Q: What is the target?

A: It is an MDMPI C-terminal domain-containing protein from an unclassified Streptomyces, possibly just one domain of it. The binder is a nanobody.

Q: These are the starting sequences.

Target: MALPAPWPHEPARIGLHAAEGESWVLDLTASGSRVLDGRPETATGLHGPASDLLLTLHGRLSADSLRIQGDRAVLENLLSWPHLD

Nanobody: QVQLVESGGGVVQPGRSLRLSCAASGSLSSFNSIGWYRQAPGKQRELVASILIYLDLKNYADSVKGRFTISRDNSKNTMYLQMNSLKPEDTAVYYCYATRTRRSSLSDVDYIDYWGQGTQVTVSS

Folding the sequences together gives this model.
Amino acid sequence: MALPAPWPHEPARIGLHAAEGESWVLDLTASGSRVLDGRPETATGLHGPASDLLLTLHGRLSADSLRIQGDRAVLENLLSWPHLD
Amino acid sequence: QVQLVESGGGVVQPGRSLRLSCAASGSLSSFNSIGWYRQAPGKQRELVASILIYLDLKNYADSVKGRFTISRDNSKNTMYLQMNSLKPEDTAVYYCYATRTRRSSLSDVDYIDYWGQGTQVTVSS
Repeated sequence: MALPAPWPHEPARIGLHAAEGESWVLDLTASGSRVLDGRPETATGLHGPASDLLLTLHGRLSADSLRIQGDRAVLENLLSWPHLD
Repeated sequence: QVQLVESGGGVVQPGRSLRLSCAASGSLSSFNSIGWYRQAPGKQRELVASILIYLDLKNYADSVKGRFTISRDNSKNTMYLQMNSLKPEDTAVYYCYATRTRRSSLSDVDYIDYWGQGTQVTVSS
């Protein structure tokens, strides 16, 4: 059974806020990474249609159409995480 | 070279179940995302279910939520789609896919898709 890769940066929480009303929190740590149902407010977040959020996380869409909340460098770390050989 | 091979398709009656498998020639953990698309006759290929590998984040099309479950076994380099409570509208060719991506900024993203050959699922009485 495979485990998710450990997060290679400072621990972070990133909010994902769908225009349709749903929200999630990505909880990123070296010991494990999880998706939480959104309760805590986060300093860093992405806002936009749910489909655009999904496509951006999967690396199929640029983040240009999303509203970026907070620290862009944290988001760059997230979105570049799985991409290198 | 990445190769993906689907299996498990067939003809079944409404309400029944099927489990699709997709065997990869390399490690599933090397991909950004993996999942299943389907294409019904005369329609565009549509996403059914996906896993974002590094977060183990699963997503499903609304039409299959609660009925289909995507999973993987990295030790066998195989992913699965468990399809329960099948309906005639689930009739389609099902394709497994895998994506590798490179992103150098929030705006600059490039990706490569790998596709299986497809397996037919037919739900009819």

Where is the site?

A: It spans the target's helical stretches around Leu57 and Leu79, neighbouring strands, and loops including the N-terminus. Numbering runs sequentially along each chain, not by an antibody scheme, and every mutation is in the nanobody. All structures and binding outcomes here are computed, not measured.

Q: Is Tyr54 to Lys in CDR2, with Thr101 to Ser in CDR3, predicted to gain affinity?

A: No, predicted affinity falls. Neither this design nor the starting one settles reliably on the target, so contacts cannot explain the difference. The starting design remains the current lead.

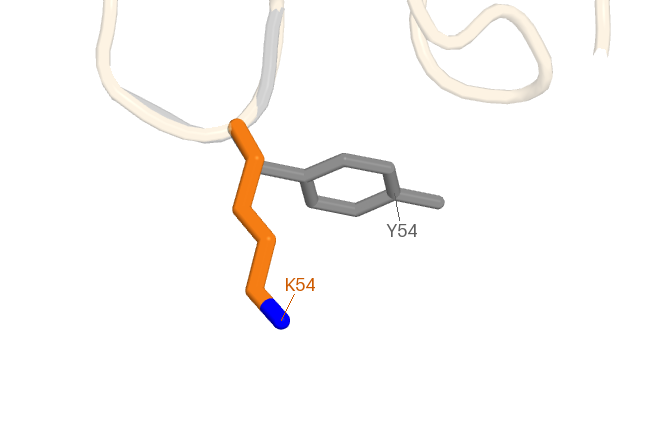
Tyr54 to Lys is overlaid with the old side chain gray and the new one orange, while target residues, otherwise blue, are too distant to appear. The close-ups each come from a single predicted structure, whose polar contacts are dashed; a bond that most other predictions lack is treated as absent in the text.

Q: Is modelled binding impaired by Tyr54 to Ile alone?

A: Not at all; it's enhanced. A credible complex appears, with Ile54 against target Leu26 and Trp81. A compact, branched hydrocarbon probably suits this greasy patch better than tyrosine's long, polar-tipped ring. This becomes the current lead.

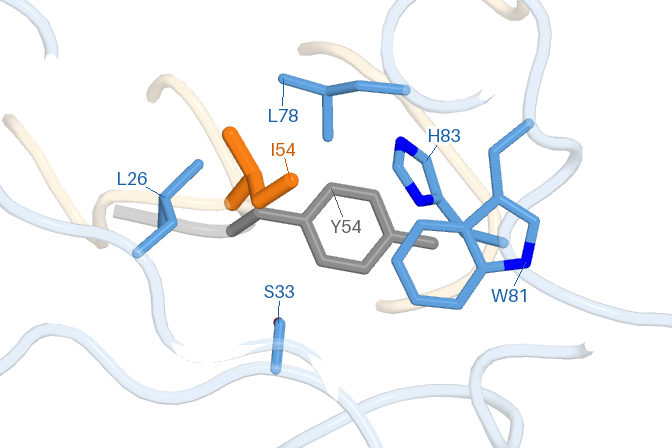
Tyr54 to Ile is overlaid near target Leu26, Leu78 and Trp81.

Q: Is Ser50 to Asp in CDR2 likely to harm binding?

A: No, it is likely beneficial, and it carries forward. Both side chains only graze target His58, so the benefit may be indirect. Elsewhere, binder Ser29 gains contact with target Pro4, while Ile53 and Ile54 reach target Leu3.

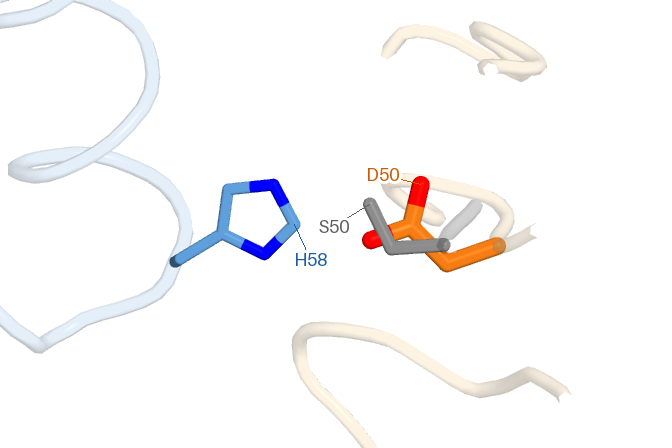
Ser50 to Asp is shown beside target His58.

Q: Does Leu57 to Met in CDR2, with Leu106 to Val in CDR3, raise predicted affinity?

A: No, it reduces it. Met57 keeps contact with target Leu54 and adds Trp24. Val106 retains the backbone hydrogen bond to target Ala63, and new bonds form to target Ser62, but it loses leucine's packing against target Ala63 and Arg72. Valine may be too short, though either mutation could be responsible.

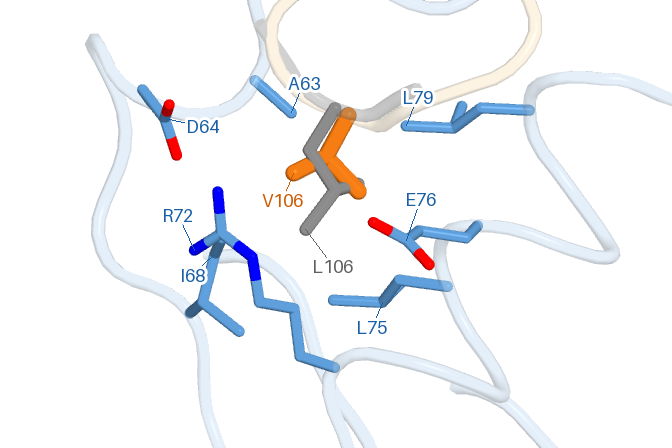
Leu106 to Val is shown among target Ala63, Arg72, Leu75, Glu76 and Leu79.

Q: Is binding impaired by Leu57 to Gly with Ser105 to Asn in CDR3?

A: Yes, severely in the prediction, which no longer places the nanobody reliably. Binder Leu57 rests against target Leu54 in the current lead, while Ser105 only brushes target Glu76. Glycine removes a hydrophobic contact and may loosen CDR2, but its effect is not isolated.

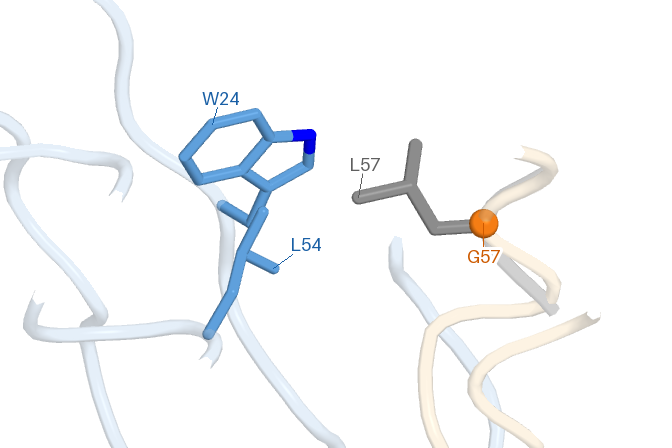
Leu57 to Gly is shown near target Trp24 and Leu54.

Q: Is Ser33 to Leu in CDR1, with Arg100 to Phe in CDR3, likely to be harmful?

A: Yes, likely harmful. Leu33 still touches target His58 but cannot make serine's hydrogen bond to it. Phe100 meets target Pro82, His83 and Leu84, where arginine has no lasting partner. Binder Thr101 and Leu106 gain hydrogen bonds, although Leu106 leaves target Leu79. The added contacts evidently do not ensure a better design.

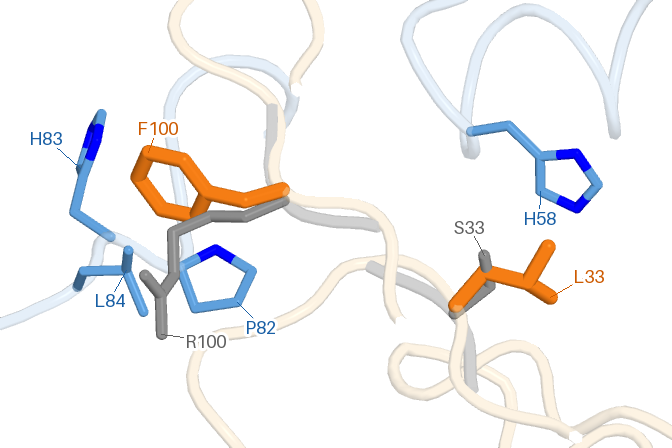
Arg100 to Phe and Ser33 to Leu are shown with target His58, Pro82, His83 and Leu84.

Q: Is Ser105 to Tyr with Tyr111 to Asn, both in CDR3, a predicted gain in affinity?

A: No, predicted affinity drops sharply, and the binding position becomes uncertain. Tyr111 lies against target Arg60 and hydrogen-bonds to it in the current lead. Asparagine may not reach that far, or the new tyrosine may crowd the area around target Glu76.

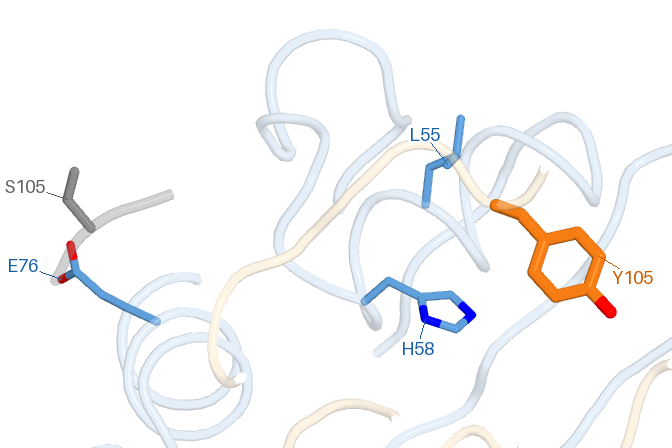
Ser105 to Tyr is overlaid on the current lead's pose near target Glu76.

Q: Is modelled binding impaired by Ile54 to Trp with Arg103 to Leu in CDR3?

A: Yes, greatly, and no dependable complex emerges. Ile54 nestles among target Leu3, Leu26, Leu78 and Trp81, where tryptophan may be too bulky. Leucine also cannot reproduce Arg103's hydrogen bonds to the target backbone at Thr56, Leu61 and Leu79. Either change could matter.

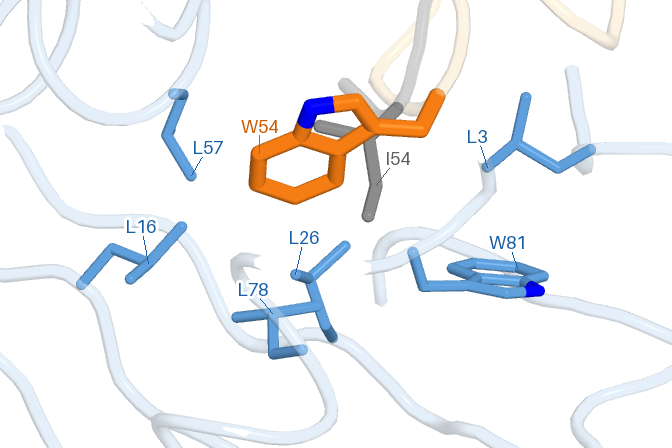
Ile54 to Trp is overlaid on the current lead's pose among target Leu3, Leu26, Leu78 and Trp81.

Q: Is Arg103 to Met with Ser105 to His likely to hurt binding?

A: Yes, likely very harmful, with no trustworthy placement. Methionine resembles arginine's hydrocarbon stem, which touches target Leu79, but lacks its hydrogen bond donors. Histidine also adds bulk near target Glu76, so the cause stays open.

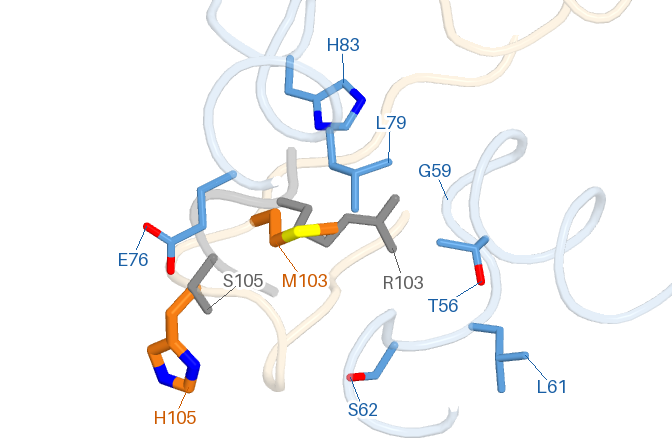
Arg103 to Met and Ser105 to His are shown with target Thr56, Leu61, Glu76 and Leu79.

Q: Does Leu52 to Phe in CDR2, with Leu106 to Asn, improve predicted affinity?

A: No, it reduces it greatly, leaving the complex unresolved. Leu52 sits against target Leu57 and His58, where a ring may not fit. Asparagine puts a polar amide where Leu106 meets target Ala63, Leu75 and Leu79, probably a poor match.

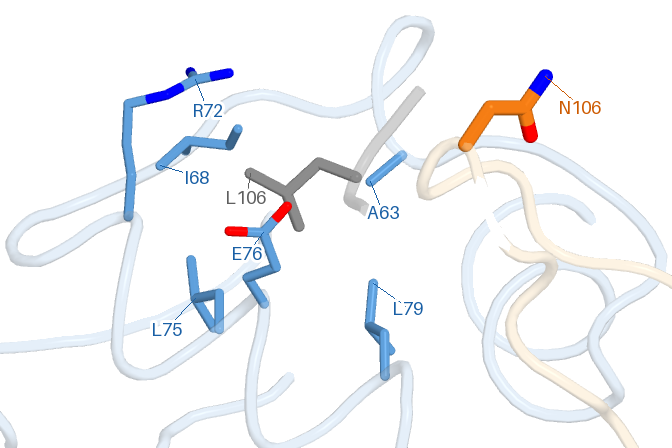
Leu106 to Asn is overlaid on the current lead's pose near target Ala63, Leu75 and Leu79.

Q: Is binding impaired by Arg100 to Ser alone?

A: Yes, it is predicted to be impaired. Arginine has no persistent target contact, and serine just skims target His83 and Leu84. The contacts do not account for the loss.

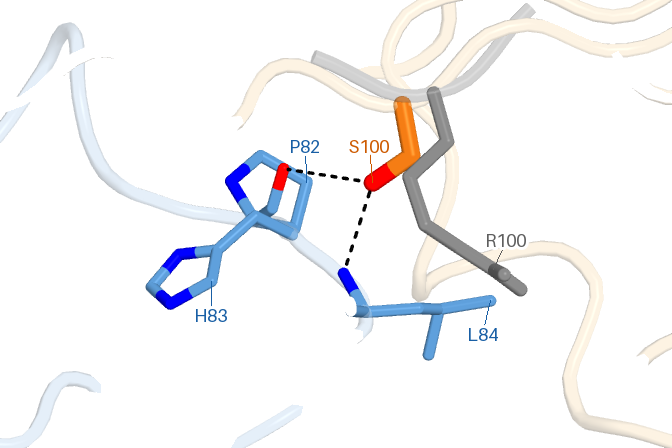
Arg100 to Ser is shown near target Pro82, His83 and Leu84.

Q: Is Ser30 to Ala in CDR1, with Ile54 to Gly, likely to be harmful?

A: Yes, likely very harmful, and the modelled fit becomes unreliable. Ser30 only grazes target Pro82, whereas glycine removes the whole side chain from the target's cluster of leucines and Trp81. That makes Gly54 the likelier cause, though it is not isolated.

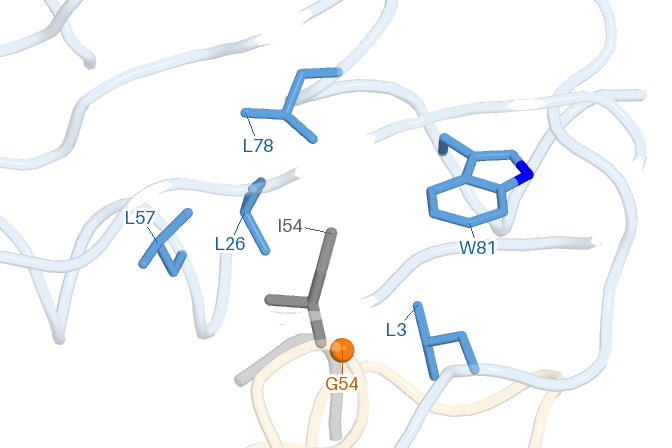
Ile54 to Gly is overlaid on the current lead's pose among target Leu3, Leu26, Leu78 and Trp81.

Q: Is Arg100 to Asn a gain-of-affinity mutation?

A: No, predicted affinity falls steeply, despite a new contact with target Leu84. Every replacement here is in a poorer design, so arginine may help through loop shape or overall charge, which the contacts do not reveal.

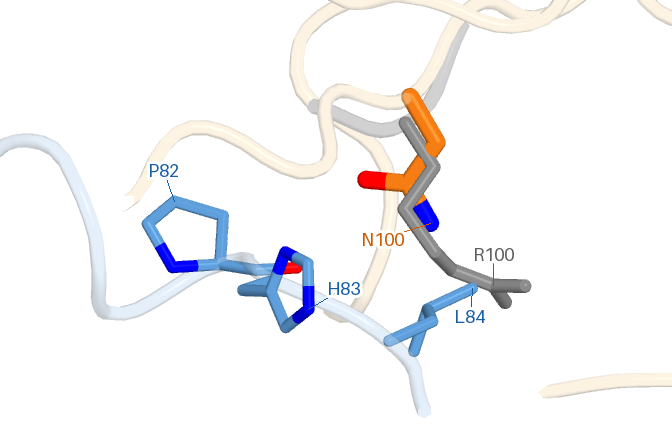
Arg100 to Asn is shown near target Pro82, His83 and Leu84.

Q: Is modelled binding impaired by Ile54 to Val?

A: Yes, drastically, and the nanobody loses its well-defined position. Valine is just one carbon smaller, which suggests that the pocket formed by target Leu3, Leu26, Leu78 and Trp81 needs close filling as well as hydrophobicity.

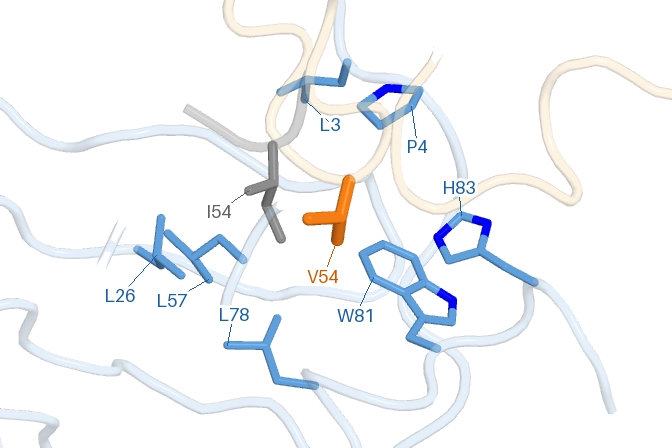
Ile54 to Val is shown with target Leu3, Leu26, Leu78 and Trp81.

Q: Is Thr99 to His with Thr101 to Ser, both in CDR3, likely to harm binding?

A: No, likely beneficial, and both enter the current lead. His99 keeps threonine's hydrogen bond to target Arg60, leans against that residue and also bonds to the backbone of target His58. Ser101 gives up a backbone bond to target His83 and brushes target Gly59 and Leu79, while binder Val109 and Tyr111 lose their packing against target Arg60. Histidine's longer reach plausibly helps, but the pair shares the credit.

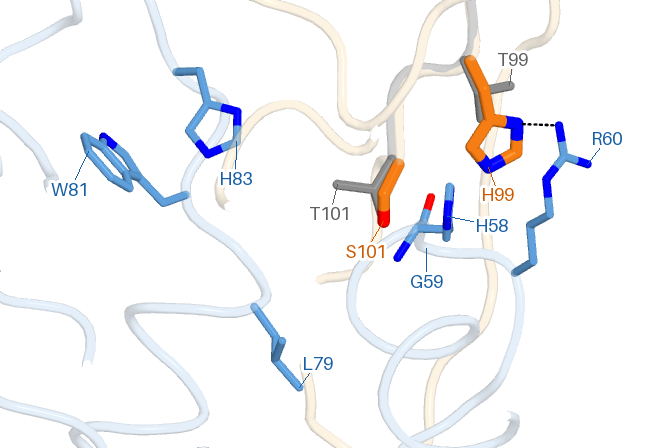
Thr99 to His and Thr101 to Ser are shown with target His58, Gly59, Arg60 and His83.

Q: Does Asp50 to Tyr with Leu55 to Asp, both in CDR2, raise predicted affinity?

A: No, it lowers it greatly, with no convincing complex. Leu55 lies against target Trp24, Leu26 and Leu57, where burying a charge is probably costly. Tyrosine also replaces the previously favorable Asp50 near target His58.

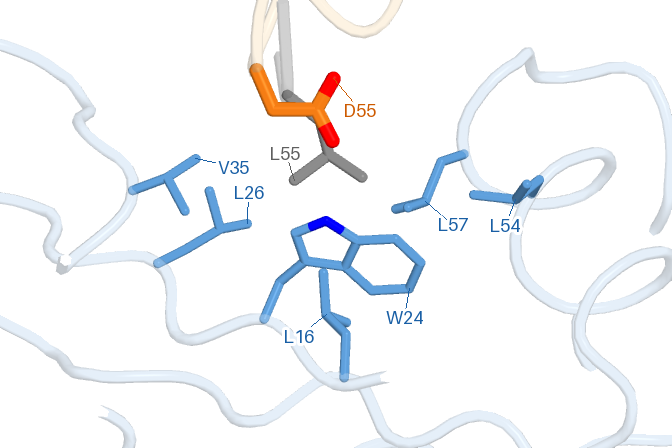
Leu55 to Asp is overlaid on the current lead's pose near target Trp24, Leu26 and Leu57.

Q: Is binding impaired by Leu52 to Pro?

A: Yes, heavily in the prediction, and the placement becomes doubtful. Proline probably cannot match leucine's reach to target Leu57 and His58, and its rigid backbone may distort CDR2.

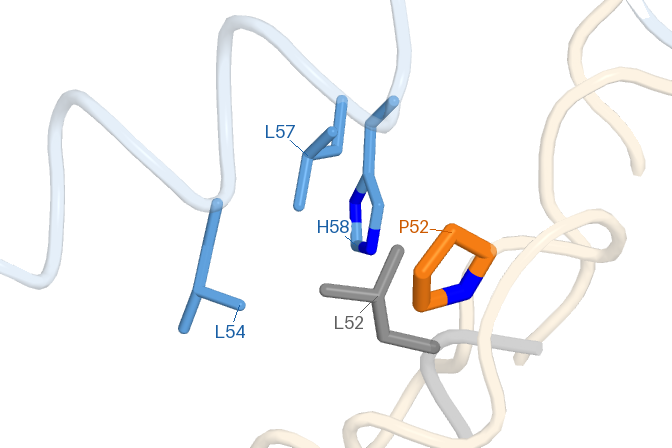
Leu52 to Pro is shown beside target Leu54, Leu57 and His58.

Q: Is Asn32 to Ser in CDR1, with Val109 to Pro in CDR3, likely to be harmful?

A: Yes, likely very harmful, with no clear bound arrangement. Asn32 hydrogen-bonds to the backbone of target Leu57 and touches His58, which serine may be too short to do. Proline could also bend CDR3 where Val109 meets target Leu61 and Ser62.

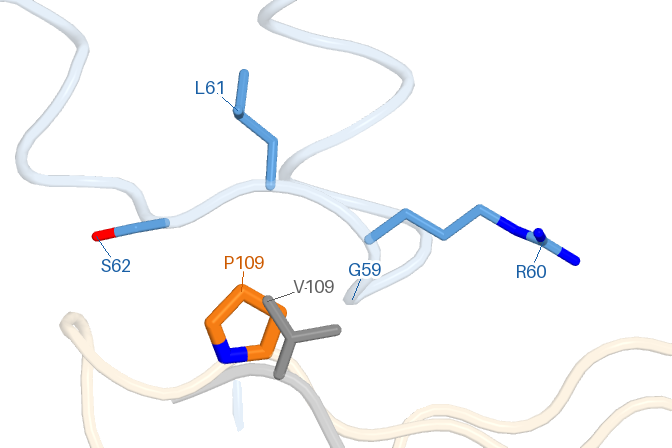
Val109 to Pro is shown near target Gly59, Arg60, Leu61 and Ser62.

Q: Is Ser30 to Met with Arg103 to Trp a predicted gain in affinity?

A: Yes, predicted affinity improves, and both carry forward. Met30, like serine, only skims the target loop around His83. Trp103 gives up arginine's bonds to the backbone of target Thr56 and Leu61, but spreads across target Thr56, Ser62, Leu79 and Ser80 and bonds to the Leu79 backbone. Binder Ser101 and Val109 settle against target Gly59, while Leu106 leaves target Leu79 and Val109 leaves target Leu61. Tryptophan offers a broad face and a hydrogen bond donor, which leucine and methionine lack. That may explain the gain, although Met30 could contribute.

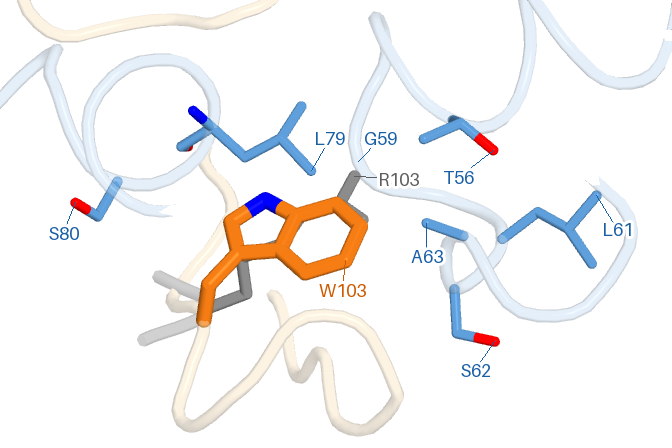
Arg103 to Trp is shown among target Thr56, Ser62, Leu79 and Ser80.

Q: Which design is best overall?

A: The one combining Ser30 to Met, Ser50 to Asp, Tyr54 to Ile, Thr99 to His, Thr101 to Ser and Arg103 to Trp. Its predicted binding is far better than the starting design's, and its interface is modelled with confidence.

Final sequence: QVQLVESGGGVVQPGRSLRLSCAASGSLSMFNSIGWYRQAPGKQRELVADILIILDLKNYADSVKGRFTISRDNSKNTMYLQMNSLKPEDTAVYYCYAHRSRWSSLSDVDYIDYWGQGTQVTVSS

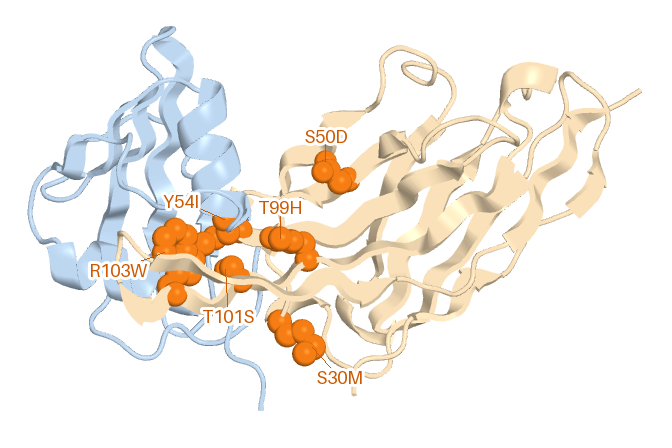
The final complex shows the target in pale blue, the nanobody in pale orange and the changed side chains as orange spheres.

Q: What does this target want from a binder?

A: The predictions favor aliphatic CDR2 side chains on the target's hydrophobic patch. The clearest case is Ile54, among target Leu3, Leu26, Leu78 and Trp81, flanked by binder Leu52 and Leu55. They also favor polar partners along the target stretch from Leu57 to Arg60, supplied by binder Asn32, Ser33 and His99. In CDR3, they favor a large hydrogen bond donor such as Trp103 beside target Leu79, and Leu106 against target Ala63 and Leu75, although this evidence comes from paired mutations. Binder Asp50 and Arg100 are preferred despite little direct contact.

The predictions disfavor shrinking Ile54, putting proline at binder position 52, and replacing Arg100 with serine or asparagine. More tentatively, they argue against aromatic bulk at binder position 54, enlarging Ser105, and placing charged or polar groups at binder positions 55 and 106.